The starting design was a 92-residue minibinder against the bacterial formate dehydrogenase accessory protein FdhE.

Target: MVAKSDWTEGYCPICGKEPKIGEIRKDEEGKRYLFCHQCGFKWYFYRIKCPFCGNDEQQSLAYFEVEGEERYRVDVCNKCWRYIKTVELPKSSEEPNMDVEDIATLHLDMIAYDEGYN

Starting binder: NELREKLEWFLEIFIEKILEAIVKMFIRAIRNGDDFEESEEAFEEIFKAIEYPAERAMRIFLGRDSIRRRGNGDDDREFGRLYIRFHKNDEQ

Computed backbone of the complex, before any changes:
Amino acid sequence: MVAKSDWTEGYCPICGKEPKIGEIRKDEEGKRYLFCHQCGFKWYFYRIKCPFCGNDEQQSLAYFEVEGEERYRVDVCNKCWRYIKTVELPKSSEEPNMDVEDIATLHLDMIAYDEGYN
Amino acid sequence: NELREKLEWFLEIFIEKILEAIVKMFIRAIRNGDDFEESEEAFEEIFKAIEYPAERAMRIFLGRDSIRRRGNGDDDREFGRLYIRFHKNDEQ
Repeated sequence: MVAKSDWTEGYCPICGKEPKIGEIRKDEEGKRYLFCHQCGFKWYFYRIKCPFCGNDEQQSLAYFEVEGEERYRVDVCNKCWRYIKTVELPKSSEEPNMDVEDIATLHLDMIAYDEGYN
Repeated sequence: NELREKLEWFLEIFIEKILEAIVKMFIRAIRNGDDFEESEEAFEEIFKAIEYPAERAMRIFLGRDSIRRRGNGDDDREFGRLYIRFHKNDEQ
């Protein structure tokens, strides 16, 4: 079964697992897509909303980035203290291998941990 | 203690993510029917992708790199380390 454009939850429509990493597509006006931790399925999820707890209060949603590595950012929720790494893709860019992007940003997981996120 | 907990967390993340990526890449190569040359290139890509972030993560773990929040204006007193900036999550 394939979930289409009417899926609005933060967990994977195929297997129900949490997202591993996300992407922001600048050629789609900054739309965010999430990638399933387990199966790699890609789905749209509203950008100003925590995929883990559903928090959509903008003041409690933030992201950080490392200077010099602006391809990546870490989106955080200051209500449930979860985070998700996000790749900012320039226009018309080919979809990267998200497993590779995940390991290419291992240091961001360490930084998120040091800042108190899970 | 704190060091032990941080080490356990780091090893768990490090092992899980790297092994998962390698296994998934191997499975993908089998499914795609990649030959030896294509598989070798894929392995090299993974090793190159791992090298920098693993070194950086280990330096942060060992306390050799400091994490600094950079603010606007006059708060740029400490440099030469890993700098992060927090932003409100805005559209565009």

The binder's first two helices lay against a helical stretch of the target, covering I103, L106, H107 and M110, with lysines reaching the target's D99, D102 and D114. Its C-terminal portion ran alongside target residues L61 to E67. All structures and binding effects described here came from computation rather than measurement. Each candidate was made from the best design so far, called the reference.

## Candidate 1: I13F, F14M, R85Q

Binder I13 grazed target L106, F14 rested on it, and R85 made a backbone hydrogen bond with target E65. Against the start, the candidate was predicted to bind tighter, and it became the reference. The pose shifted and F13 spread across target L106, D109 and Y113, while M14 and Q85 kept the old contacts. The ring's wider coverage may have helped, but no change was isolated.

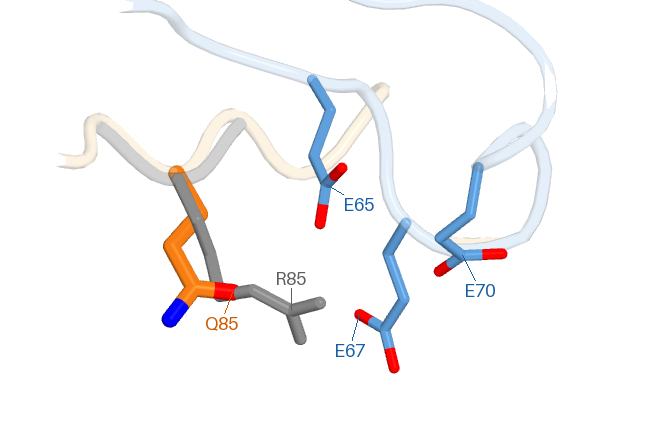
R85Q near target E65, E67 and E70, with the old side chain gray, the new orange and target residues blue. Each close-up shows one of several predicted models, with close polar atoms joined by dashes; the discussion ignores those that don't recur across predictions.

## Candidate 2: F10L, Y83E

F10 lay against target L106, H107 and M110, and Y83 paired backbones with target E67. Predicted recognition was poorer than in the reference. L10 reached only M110, while E83 lost the backbone bond and put a negative charge beside E67. Either could have hurt.

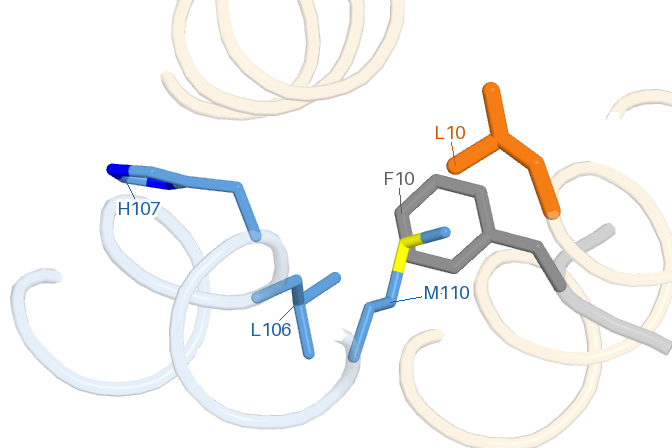
F10L beside target L106, H107 and M110.

## Candidate 3: F10T

The same ring, spanning target L106, H107 and M110, was changed alone to threonine. The computed verdict was destabilizing for binding. Like leucine, threonine kept only M110, suggesting that this position needed the reach of a large side chain.

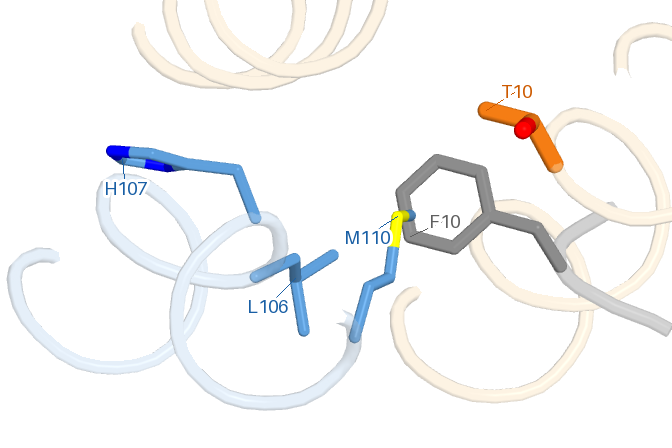
F10T beside target L106, H107 and M110.

## Candidate 4: A21G, R28I, Y52N

A21 touched target I103, R28 formed a salt bridge with target D99, and Y52 met target E69 and H107. Together, the changes were predicted to make binding worse. No reliable pose emerged, so lost charge pairing, lost aromatic packing and a helix loosened by glycine remained only possibilities.

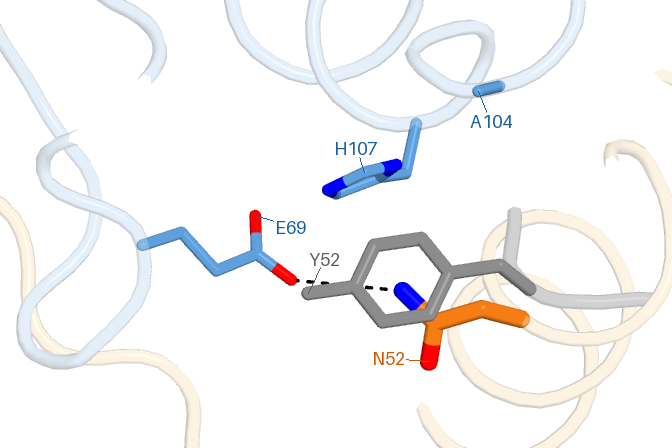
Y52N with target E69, A104 and H107.

## Candidate 5: K24E

K24 leaned on target H37 and hydrogen-bonded to its side chain and backbone. Compared with the reference, the glutamate version bound tighter in the model and was carried forward. E24 kept a hydrogen bond to H37, and binder I18, E45 and R77 gained contacts with target I103, V100 and E115, respectively. An acid plausibly suited the target's K20, which had been close to K24 at the start.

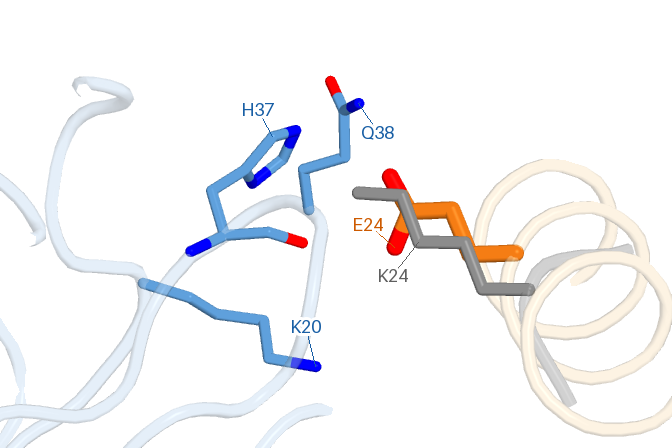
K24E near target K20, H37 and Q38.

## Candidate 6: M14F, R68D

M14 sat on target L106, and loop residue R68 brushed target E67. Modelled recognition fell below that of the reference. F14 still met L106, D68 had no lasting partner, and binder F13 lost target Y113. The stiffer ring may have disturbed its neighbour, although the loop change could also have contributed.

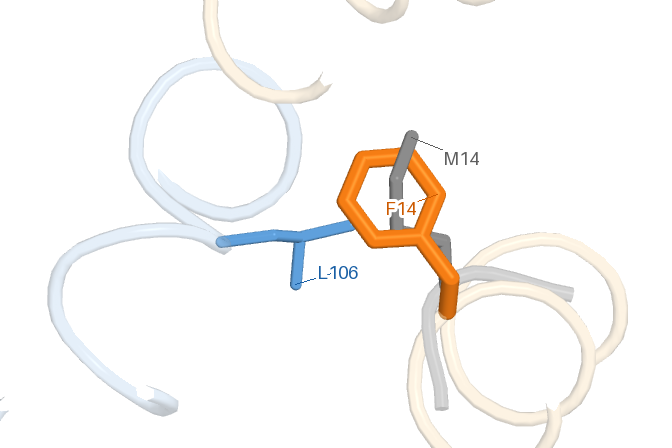
M14F against target L106.

## Candidate 7: A21R, P53N

A21 touched only target I103, while P53 lay on target A104, L106 and H107. The pair was computed to be strongly stabilizing for binding, and this became the reference. R21 stretched across target H37, D99 and I103, hydrogen-bonding to H37 and forming a salt bridge with D102. N53 hydrogen-bonded to the target backbone at L106 and H107, and to the H107 side chain. Both apparently satisfied polar groups that alanine and proline could not, though their shares could not be separated.

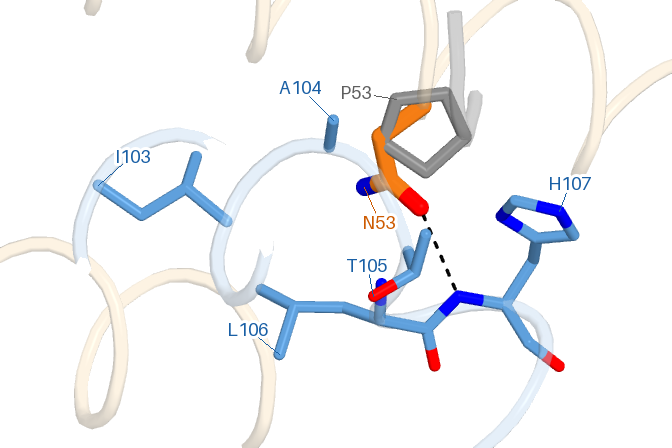
P53N beside target I103, A104, T105, L106 and H107.

## Candidate 8: I60V

I60 nestled against target H107, M110 and I111. Trimming it to valine made predicted binding worse. V60 kept all three partners, but the pose shifted. The contacts offered no clear explanation, though one carbon fewer may have loosened the fit.

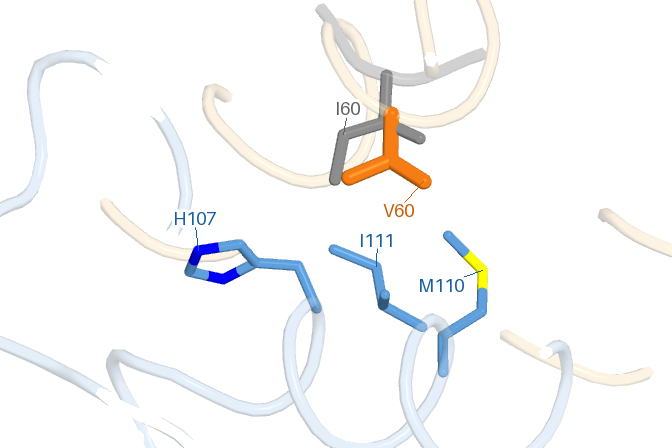
I60V against target H107, M110 and I111.

## Candidate 9: F79M

F79, in the binder's third helix, had no persistent contact with the target. Candidate and reference were predicted to bind about equally, so the change was not kept. M79 found no partner either, which probably explained the indifference.

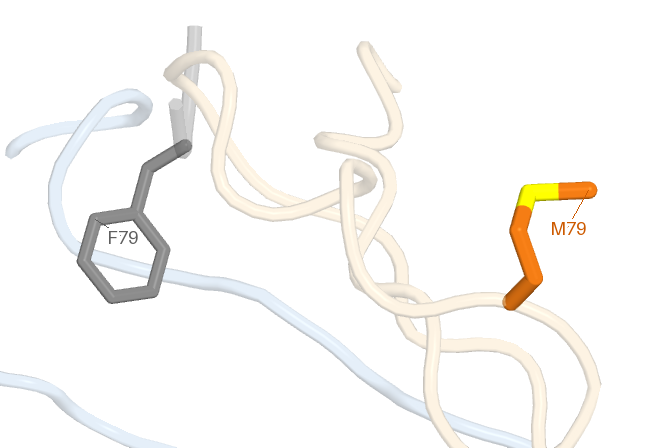
F79M, with the old binder laid onto the new pose and no target residue close enough to draw.

## Candidate 10: F13M, M14F, I60V

F13 covered target L106, D109 and Y113, M14 touched L106, and I60 met target H107, M110 and I111. Predicted recognition was far poorer than in the reference. F14 and V60 kept their partners, but M13 reached only M110, and binder K6 lost its salt bridge to target D114. The drop exceeded that for I60V alone, suggesting an added cost from the first helix.

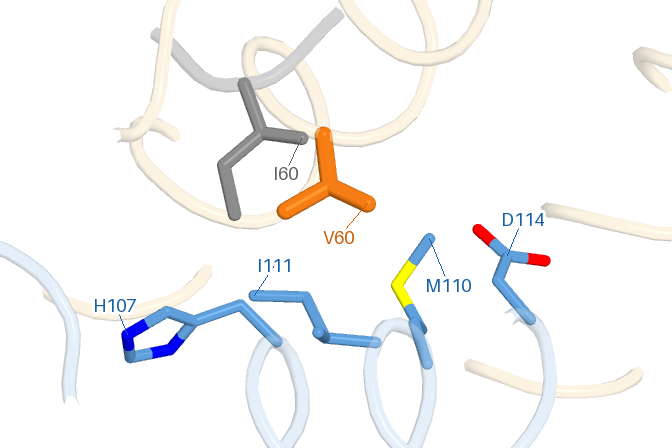
I60V with target H107, M110, I111 and D114.

## Candidate 11: N53H

N53 had hydrogen-bonded to target L106 and H107. Histidine there was computed to be strongly destabilizing for binding. H53 bonded instead to the target backbone at I103 and A104, while binder I46, A49 and Y52 each lost some packing. The bulkier ring probably unseated the second helix.

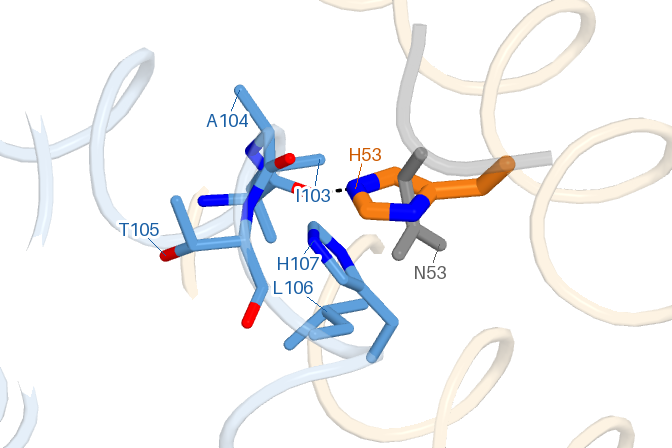
N53H beside target I103, A104, T105, L106 and H107.

## Candidate 12: W9F, I18V, E45A

W9 bridged target M110 and Y113, I18 touched target I103, and E45 touched target V100. These changes made the design bind worse in the model. V18 and A45 retained their partners, but F9 lost M110. The smaller ring was a plausible cause, although all three side chains had shrunk.

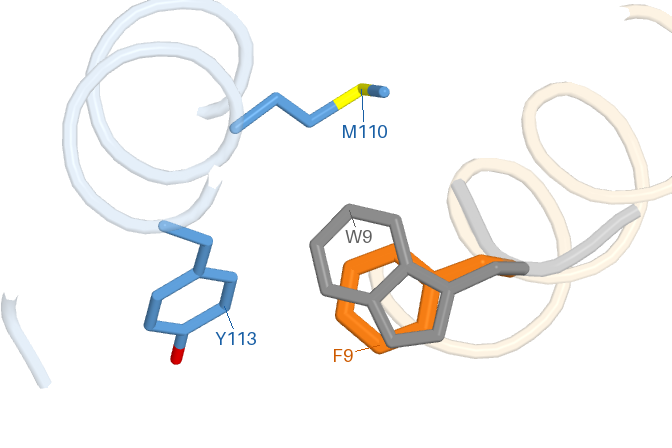
W9F near target M110 and Y113.

## Candidate 13: K6R, E8R, M14F

K6 lay along target M110 and paired with D114, E8 had no regular partner, and M14 met target L106. Against the reference, predicted binding was far weaker. R6 kept the salt bridge but left M110, R8 stayed free, and F14 kept L106, while binder F10 lost target L106 and H107. Crowding by F14 was one possible reason, but it was never tested alone.

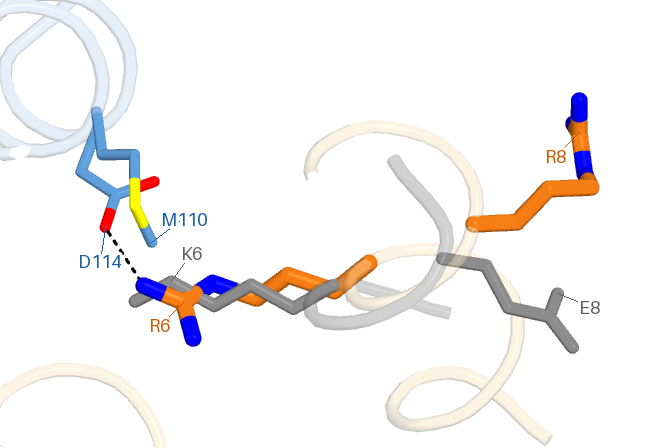
K6R and E8R with target M110 and D114.

## Candidate 14: R28H

R28 lay across the target's Q38, C39 and G40, bonded to its H37 backbone and paired with its D99. With histidine, computed recognition was far poorer. H28 held no stable contact, and packing was lost as far along the helix as binder K6. Histidine presumably lacked the length and charge to link the target's loop with D99.

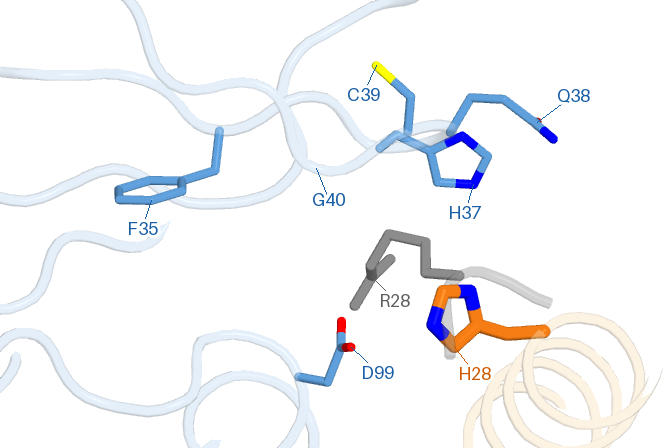
R28H near target H37, Q38, C39, G40 and D99.

## Candidate 15: R28V, I50M, R68H

R28 spanned that same target loop and D99, I50 skimmed target I103, and R68 had no settled partner. The predicted effect was strongly destabilizing for binding. The binder could not be placed with confidence. Losing the arginine was a likely contributor, given R28H, but the other changes could not be cleared.

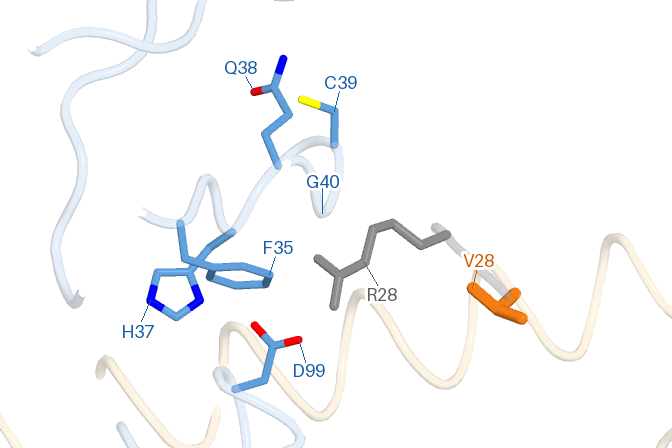
R28V laid onto the earlier design's pose, near target H37, Q38, C39, G40 and D99.

## Candidate 16: A49K

A49 sat among target V100, I103 and A104. Lysine there was predicted to make binding far worse. K49 lost I103, and binder Y52 came away from target Y72 and A104. This snug, nonpolar spot seemed unable to accommodate a long, charged side chain.

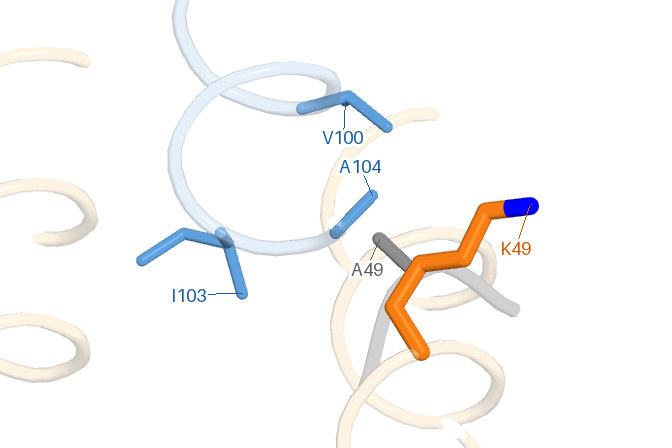
A49K among target V100, I103 and A104.

## Candidate 17: F13W, K17F, I50K

F13 covered target L106, D109 and Y113, K17 also rested on L106, and I50 just reached target I103. Relative to the reference, the candidate was expected to bind far more weakly. With no trustworthy pose, contacts could not explain this. Two enlarged side chains may have competed for room around L106.

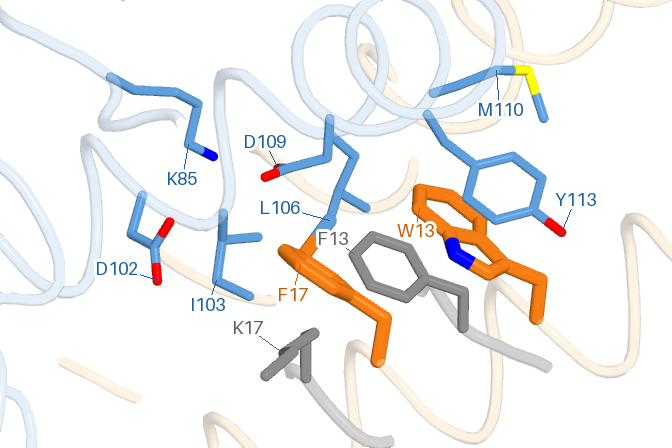
F13W and K17F with target residues including D102, L106, D109 and Y113.

## Candidate 18: W9F, I22L

W9 contacted target M110 and Y113, whereas I22 made no consistent target contact. Predicted recognition was far below that of the reference. F9 again lost M110, as did binder K6, and L22 stayed off the target. This hinted that tryptophan's breadth mattered, though the contacts did not explain why the drop was larger than in candidate 12.

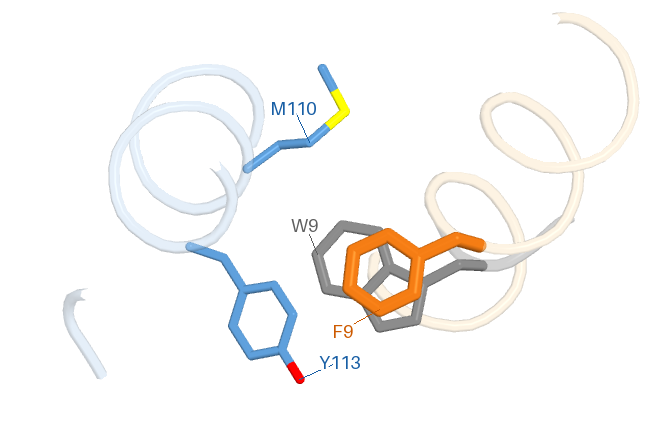
W9F beside target M110 and Y113.

## Candidate 19: R70M, R77Y, L82Y

None of these binder residues steadily touched the target in the reference. The computed verdict was strongly destabilizing for binding. Y82 picked up target V66, M70 and Y77 stayed unengaged, and binder R21 lost its packing against target D99. Such small differences did not account for so large an effect.

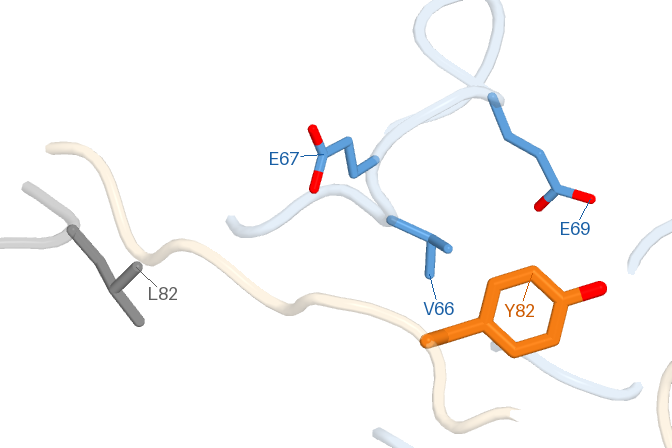
L82Y near target V66, E67 and E69, with the old binder laid onto the new pose.

## The resulting design

Candidate 7 was the best overall, with a confidently modelled interface and far better predicted binding than the start. It carried I13F, F14M, A21R, K24E, P53N and R85Q.

Final binder: NELREKLEWFLEFMIEKILERIVEMFIRAIRNGDDFEESEEAFEEIFKAIEYNAERAMRIFLGRDSIRRRGNGDDDREFGRLYIQFHKNDEQ

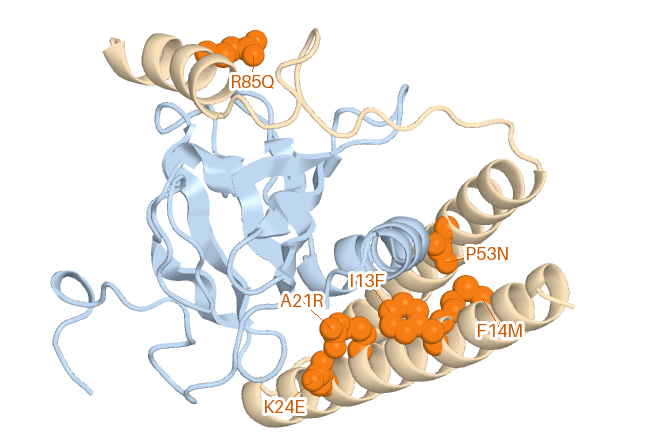
The final complex, with the target pale blue, the binder pale orange and side chains that differ from the start as orange spheres.

## What the target wanted

The predictions favored broad hydrophobic cover over target L106, M110, I111 and Y113. Single changes supported phenylalanine at binder position 10 and isoleucine at 60, while support for W9, F13 and M14 came only from combinations. Around target H37, D99 and D102, they favored long, charged binder residues: R28, E24 and R21, the last introduced together with N53. On the second helix, they preferred a small alanine at 49 and a compact asparagine at 53 that could bond to the target backbone.

The changes to avoid, by these predictions, were shrinking the binder's hydrophobic side chains at 10 and 60, removing the arginine at 28, and adding bulk at 49 or 53. Every combination that put phenylalanine at 9 or restored it at 14 also fared worse.